# Designing a minibinder against a fumarylacetoacetase-like protein

The target is a fumarylacetoacetase-like C-terminal domain-containing protein from TACK group archaea. Its site combines helices and loops, with hydrophobic side chains beside a glycine-rich stretch.

Target sequence: MVKILLFSPSPNEGKRVGVYENNKVIDLVKAYELLYDAKPPNWFYDTKDLIEGGDGAMLMIKTILDNLRGNEDKVSYDPEKIFYYPPITNPEKIFLLAVNYKAHGKETNNEPPKEPYIFTKFSNALIGHNQPILYPKASNKVDYEVELAVIIGKKGKYIRKERVSDYVFGYTVFNDISYRDKQFPSEMPYGMRWVHGKGMDTGAPMGPWIVTKDEIPNPYELRLTLRVNGEVRQDAYAEDMIFKIDEIIEYLSNGITLKPGDVISTGTPPGVGLASGKFLKAGDVIEAEISKIGVLRNYLVKEE

Starting 72-residue minibinder: GEEEDLTEEELDEIEREMIEEMKRMLELYEKLRKKAKSSSGDEAEFLRRMMKEIAQAMHDFFDEYVEFRRRR

Folding the sequences together gives this model.
Amino acid sequence: MVKILLFSPSPNEGKRVGVYENNKVIDLVKAYELLYDAKPPNWFYDTKDLIEGGDGAMLMIKTILDNLRGNEDKVSYDPEKIFYYPPITNPEKIFLLAVNYKAHGKETNNEPPKEPYIFTKFSNALIGHNQPILYPKASNKVDYEVELAVIIGKKGKYIRKERVSDYVFGYTVFNDISYRDKQFPSEMPYGMRWVHGKGMDTGAPMGPWIVTKDEIPNPYELRLTLRVNGEVRQDAYAEDMIFKIDEIIEYLSNGITLKPGDVISTGTPPGVGLASGKFLKAGDVIEAEISKIGVLRNYLVKEE
Amino acid sequence: GEEEDLTEEELDEIEREMIEEMKRMLELYEKLRKKAKSSSGDEAEFLRRMMKEIAQAMHDFFDEYVEFRRRR
Repeated sequence: MVKILLFSPSPNEGKRVGVYENNKVIDLVKAYELLYDAKPPNWFYDTKDLIEGGDGAMLMIKTILDNLRGNEDKVSYDPEKIFYYPPITNPEKIFLLAVNYKAHGKETNNEPPKEPYIFTKFSNALIGHNQPILYPKASNKVDYEVELAVIIGKKGKYIRKERVSDYVFGYTVFNDISYRDKQFPSEMPYGMRWVHGKGMDTGAPMGPWIVTKDEIPNPYELRLTLRVNGEVRQDAYAEDMIFKIDEIIEYLSNGITLKPGDVISTGTPPGVGLASGKFLKAGDVIEAEISKIGVLRNYLVKEE
Repeated sequence: GEEEDLTEEELDEIEREMIEEMKRMLELYEKLRKKAKSSSGDEAEFLRRMMKEIAQAMHDFFDEYVEFRRRR
């Protein structure tokens, strides 16, 4: 039952795993050193390694948190005064669903797909909470998409829907930044241009942390909200997904081995800039919020 | 080796045993820490040396456990 993040006390210090609790970020490296007067194992510095450790790693974290009682402040930081990495910097795979909310399909003149329709981003695009999104030289129609991301916790292939919960580690907020003029060029003889339409540097804000699955027994009750400069642009519930998480994971694992740390972003609700004509601008502040998870905040800075 | 031919059930049991050993190490360290806190002189020094050895063993075992998970 934890909120796990990757952070550093400042941009010049090494990244390490932390836990968000009671408006504090507990530094697990410092906590281990306080309790055991020794350097922690290497997985205290990498969330993917921690996730690979499964129940054993989680036992260690919960034991540390229990043993810290009354001493949390000695190893904690103000959540507003740290450097956030994406909760996973090195996922092997990032899958995203296109058109997985019926109202979003309608607003963009797309029929609901008959099976999950998947594209990818690469790790170059990942940034954490409070980090700048580059408004790129290459695009004039930059758009937002709040999405619930599922983090895989266990290696598996050919995963049946009934077993999917065994493979989920937790959930986080994803902002699927889209470059609409690149995604939809004037001529599309081979369909949409996904790589430049979705994959530019800083185009995958993710965070602030991963909430473990035991904290969210029913992800479909979650509310997804996105604000641009305080104005609500998206507001919907995860229950509105066309394909549910168990269906998505069964589909993806048919021939593809899912691994700890893999990211599956489950699509965006209606209200995107493509539909309204209201695209992002340099200087905009975006807050992507999912209930029981938190607020992923980023701001756009012009690429020079 | 022989471990490469293990069934999933056998691998599950090995993992459970490793997790139980992790629990025992954490519990032992905590017991020694509490005892050292209420001790003095030679006894406290001895207990702190034991704690240092257990902390090193924990570090090594926890890394080994993650590696077992990766190879599985």

Initially, the binder's first helix lies against target Tyr36, Gly56, Leu59, Met60 and Thr63, while its second reaches target Pro41, Trp43, Glu52 and Gly53. Below, residues belong to the binder unless marked as the target's. All structures and binding changes are computed, and none is confirmed by measurement.

1. Q: Is binding preserved, improved or reduced following p.Arg69His? A: Reduced, by prediction. In the second helix, histidine keeps arginine's hydrogen bond to the backbone of target Glu52 and its contact with target Gly53, and adds packing against target Glu52 and Gly54. These contacts do not explain the decline, and the starting design stays.

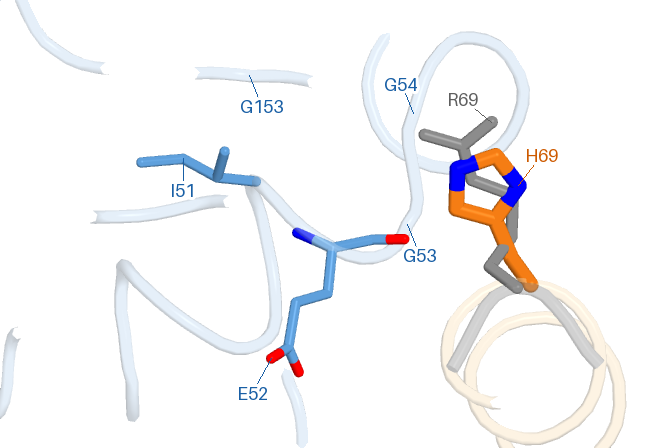
The p.Arg69His replacement, old side chain gray and new orange, with target residues including Glu52, Gly53 and Gly54 in blue. These views use one predicted model apiece and draw its polar contacts as dashes; a bond that most other predictions lack is treated as absent in the text.

2. Q: How do p.Phe62His and p.Asp63Ser change affinity? A: They are predicted to lower it greatly. Both original second-helix residues rest on target Pro41, and Phe62 also meets target Met60. The variant cannot be placed reliably. Polar histidine may suit this hydrophobic patch poorly, but neither replacement is tested alone.

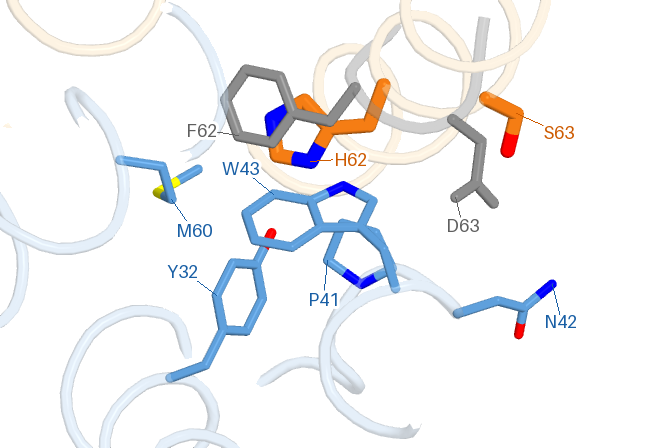
The p.Phe62His and p.Asp63Ser variant laid onto the earlier pose, near target Pro41, Trp43 and Met60.

3. Q: Any binding penalty or bonus from p.Arg72Glu? A: A predicted penalty. The binder's last residue only grazes target Lys155, before and after. Glutamate might seem a natural partner for lysine, but no salt bridge appears, and the contacts leave the loss unexplained.

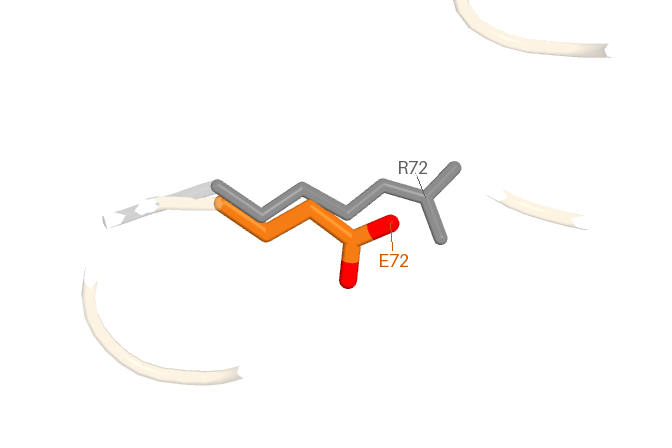
The p.Arg72Glu replacement, with no target residue close enough to draw.

4. Q: What is the predicted binding consequence of p.Glu30Val with p.Arg69Met? A: None. Position 30, in the first helix, brushes target Asn67 either way. Met69 keeps contact with target Gly53 but loses the hydrogen bond to target Glu52, while Arg33 gains one to the backbone of target Leu35. These changes may roughly cancel, and neither replacement is kept.

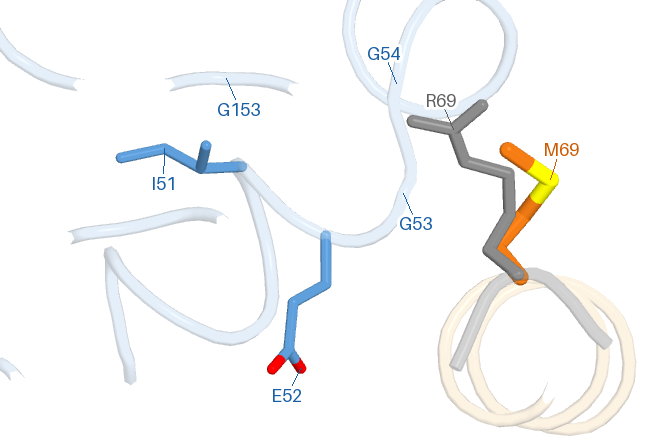
The p.Arg69Met replacement beside target Glu52, Gly53 and Gly54.

5. Q: What verdict would you give p.Phe62Val? A: Favourable; predicted binding goes up sharply. Phenylalanine lies against target Pro41 and Met60, whereas valine meets target Pro41 and Trp43. Ile19 gains contact with target Leu59 and Tyr65 with target Trp43, although Leu26 loses target Met60. A smaller side chain that remains hydrophobic may let both helices settle more snugly. This becomes the best design so far, and p.Phe62Val is carried forward.

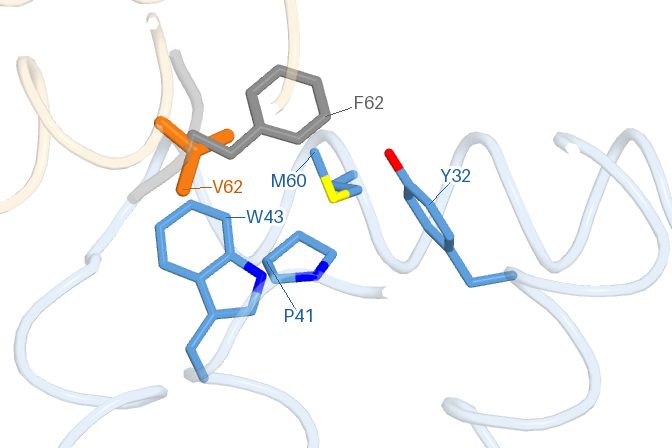
The p.Phe62Val replacement among target Tyr32, Pro41, Trp43 and Met60.

6. Q: Tell me how binding fares with p.Leu26Met and p.Tyr65Lys. A: Modelled binding is severely compromised. Leu26, in the first helix, sits against target Tyr36 and Thr63. Tyr65, in the second, covers target Trp43, Gly53 and Gly56 and hydrogen-bonds to both glycines' backbones. The variant has no dependable placement. Lysine probably cannot reproduce that pairing of flat ring and hydroxyl, though Met26 may share the blame.

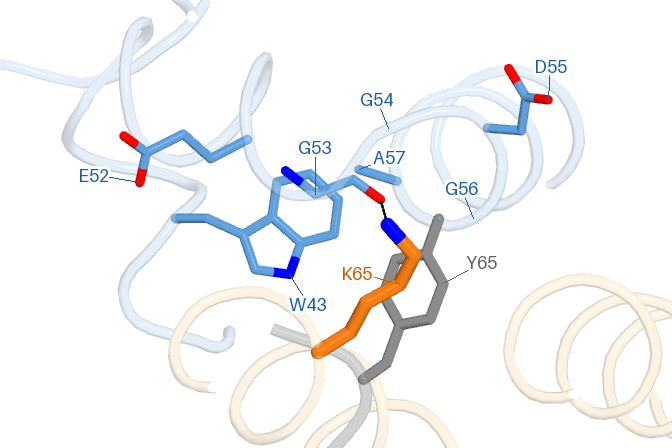
The p.Tyr65Lys replacement near target Trp43, Gly53 and Gly56.

7. Q: Is binding preserved, improved or reduced following p.Met58Lys and p.Arg72Lys? A: Greatly reduced, by prediction. Met58, in the second helix, now rests on target Met60, while Lys58 merely skims target Tyr32 and Tyr36. Position 72 loses the backbone hydrogen bond it makes to target Lys155 in the best design so far, and Ile19 leaves target Leu59. A charge may be unwelcome in the hydrophobic patch around position 58, but the two effects cannot be separated.

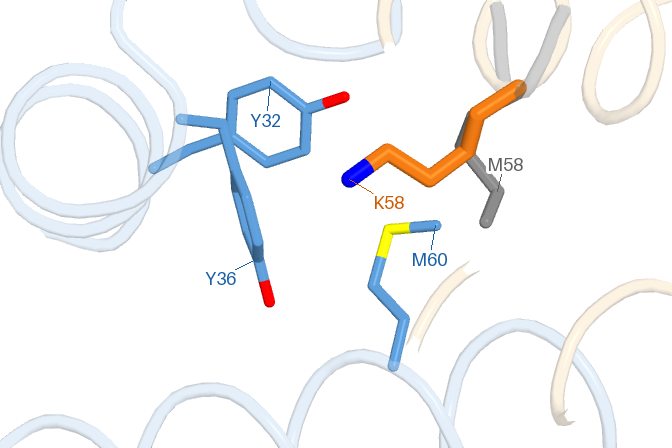
The p.Met58Lys replacement near target Tyr32, Tyr36 and Met60.

8. Q: How does p.Arg69Tyr change affinity? A: It is expected to fall steeply. Arginine hydrogen-bonds to the backbone of target Glu52; with tyrosine, the binder's position becomes uncertain. Together with the histidine result, this suggests that rings fit here less well than flexible chains such as arginine or methionine.

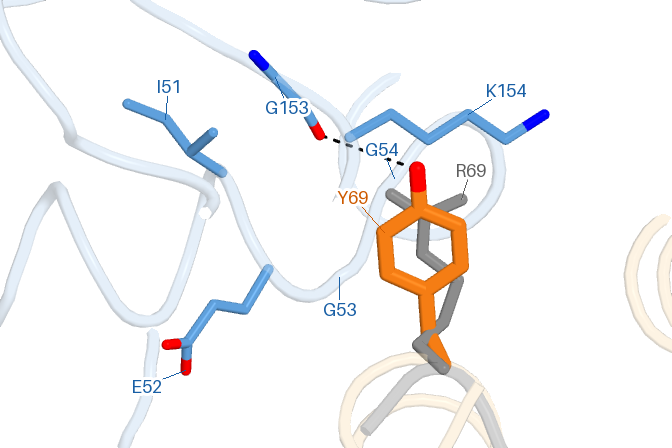
The p.Arg69Tyr replacement beside target Glu52, Gly53 and Gly54.

9. Q: Any binding penalty or bonus from p.Tyr29Arg with p.Arg69Gln? A: A heavy predicted penalty. Tyr29, in the first helix, leans on target Tyr36 and hydrogen-bonds to its backbone, while Arg69 bonds to target Glu52. No convincing complex emerges for the variant. Disturbing anchors on both helices may be too much, though either replacement could dominate.

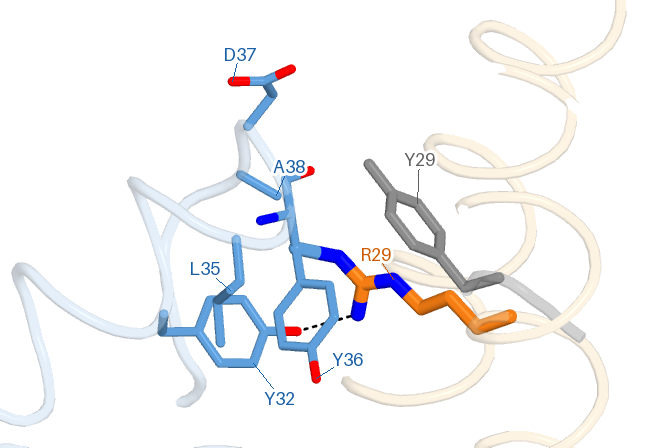
The p.Tyr29Arg replacement near target Leu35, Tyr36 and Asp37.

10. Q: Briefly, what is the predicted binding consequence of p.Arg72Met? A: Steep decline. The backbone hydrogen bond to target Lys155 gives way to a glancing contact. Methionine has the same backbone atoms, so arginine may help position the chain end, but the contacts hardly explain so large a loss.

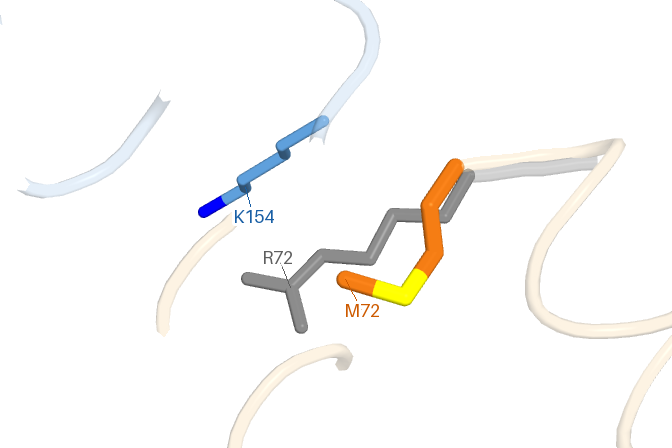
The p.Arg72Met replacement near target Lys154.

11. Q: What verdict would you give p.Glu8Gln? A: Neutral; computed binding is about flat. Early in the first helix, neither residue makes lasting contact with the target, which may be why removing the charge matters little. Glu8 stays.

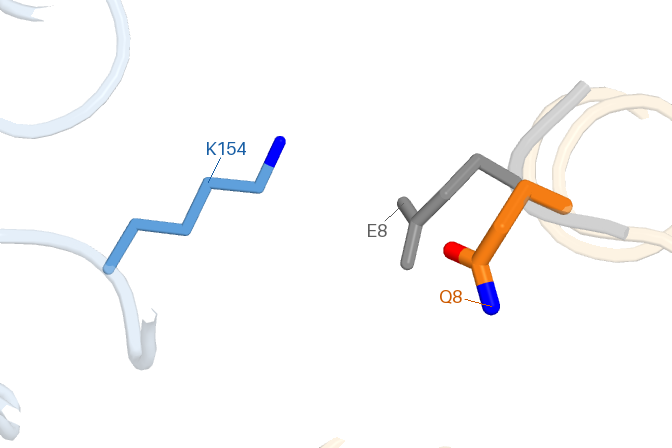
The p.Glu8Gln replacement, shown with target Lys154.

12. Q: Tell me how binding fares with p.Glu21Leu. A: It is badly compromised in the prediction. Glu21, in the first helix, has no stable contact with the target, yet the leucine variant finds no reliable binding position. Direct contacts do not account for this.

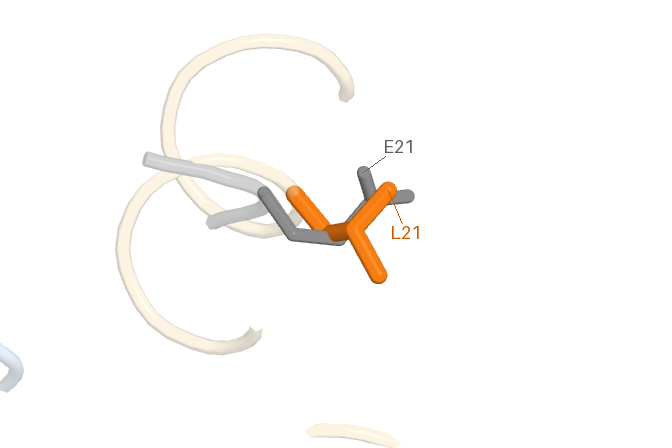
The p.Glu21Leu replacement, with no target residue near enough to show.

13. Q: Is binding preserved, improved or reduced following p.Met22Ile and p.Val66Asn? A: Improved, by prediction. In the first helix, Met22 presses against target Trp43, Gly56 and Met60, whereas Ile22 only brushes target Trp43, Leu59 and Met60. In the second, Asn66 keeps valine's packing against target Trp43 and adds a hydrogen bond to it. Leu26 regains target Met60, and Arg70 loses its salt bridge with target Asp49. An amide plausibly suits tryptophan, whose ring carries a hydrogen-bond donor, but neither replacement can take sole credit. Both enter the best design so far.

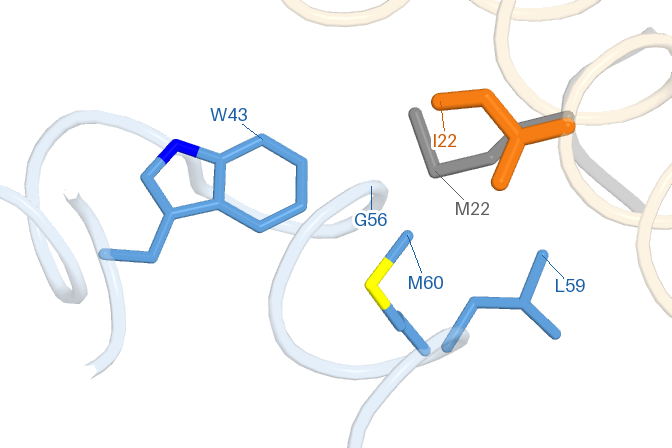
The p.Met22Ile replacement among target Trp43, Gly56, Leu59 and Met60.

14. Q: How does p.Leu26His change affinity? A: It is predicted to lower it greatly. Leucine nestles among target Tyr36, Met60 and Thr63, while the histidine variant has no trustworthy placement. A polar ring probably matches this largely hydrophobic surface poorly.

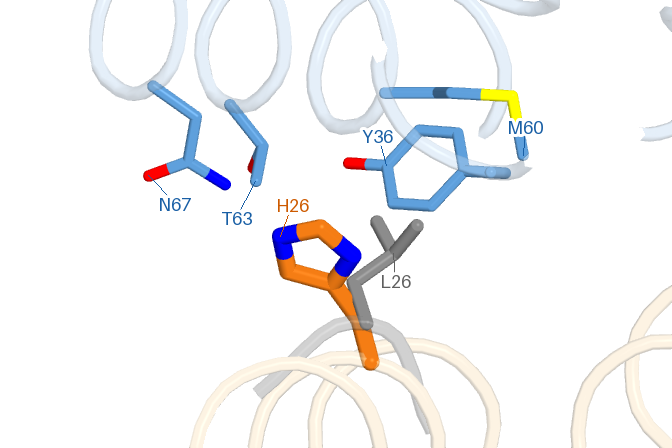
The p.Leu26His variant laid onto the earlier pose, near target Tyr36, Met60 and Thr63.

15. Q: Any binding penalty or bonus from p.Asp63Ala? A: Essentially neither is predicted. Although Asp63 touches target Pro41 in the starting design, it now has no persistent contact, and alanine makes none either. The side chain seems dispensable here, and the replacement is not kept.

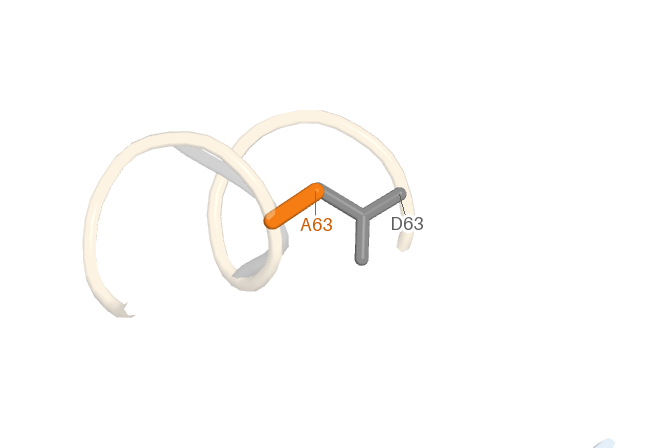
The p.Asp63Ala replacement, with no target residue close enough to draw.

The best design overall carries p.Met22Ile, p.Phe62Val and p.Val66Asn. It is predicted to bind far better than the starting design, with a confidently modelled interface.

Final sequence: GEEEDLTEEELDEIEREMIEEIKRMLELYEKLRKKAKSSSGDEAEFLRRMMKEIAQAMHDFVDEYNEFRRRR

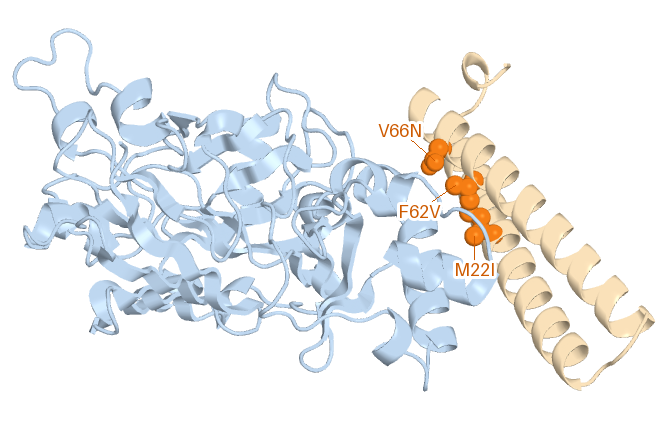
The final complex, target pale blue and binder pale orange, with side chains that differ from the start as orange spheres.

The predictions favour a small hydrophobic residue at position 62 against target Pro41 and Trp43. Nonpolar packing also comes from Ile19 at target Leu59, and from Leu26 and Met58 at target Met60. Tyr29 and Tyr65 combine ring packing with hydrogen bonds to the target's backbone, which Arg69 also reaches. Ile22 and Asn66 are favoured as a pair, with the amide bonding to target Trp43.

The predictions argue against histidine at 26, bulky phenylalanine at 62 and rings at 69. Positive charges at 29, 58 and 65 also look risky, though that evidence comes only from paired replacements. Glu21 and Arg72 are best retained, since sparse contact with the target does not guarantee that a position is free to change.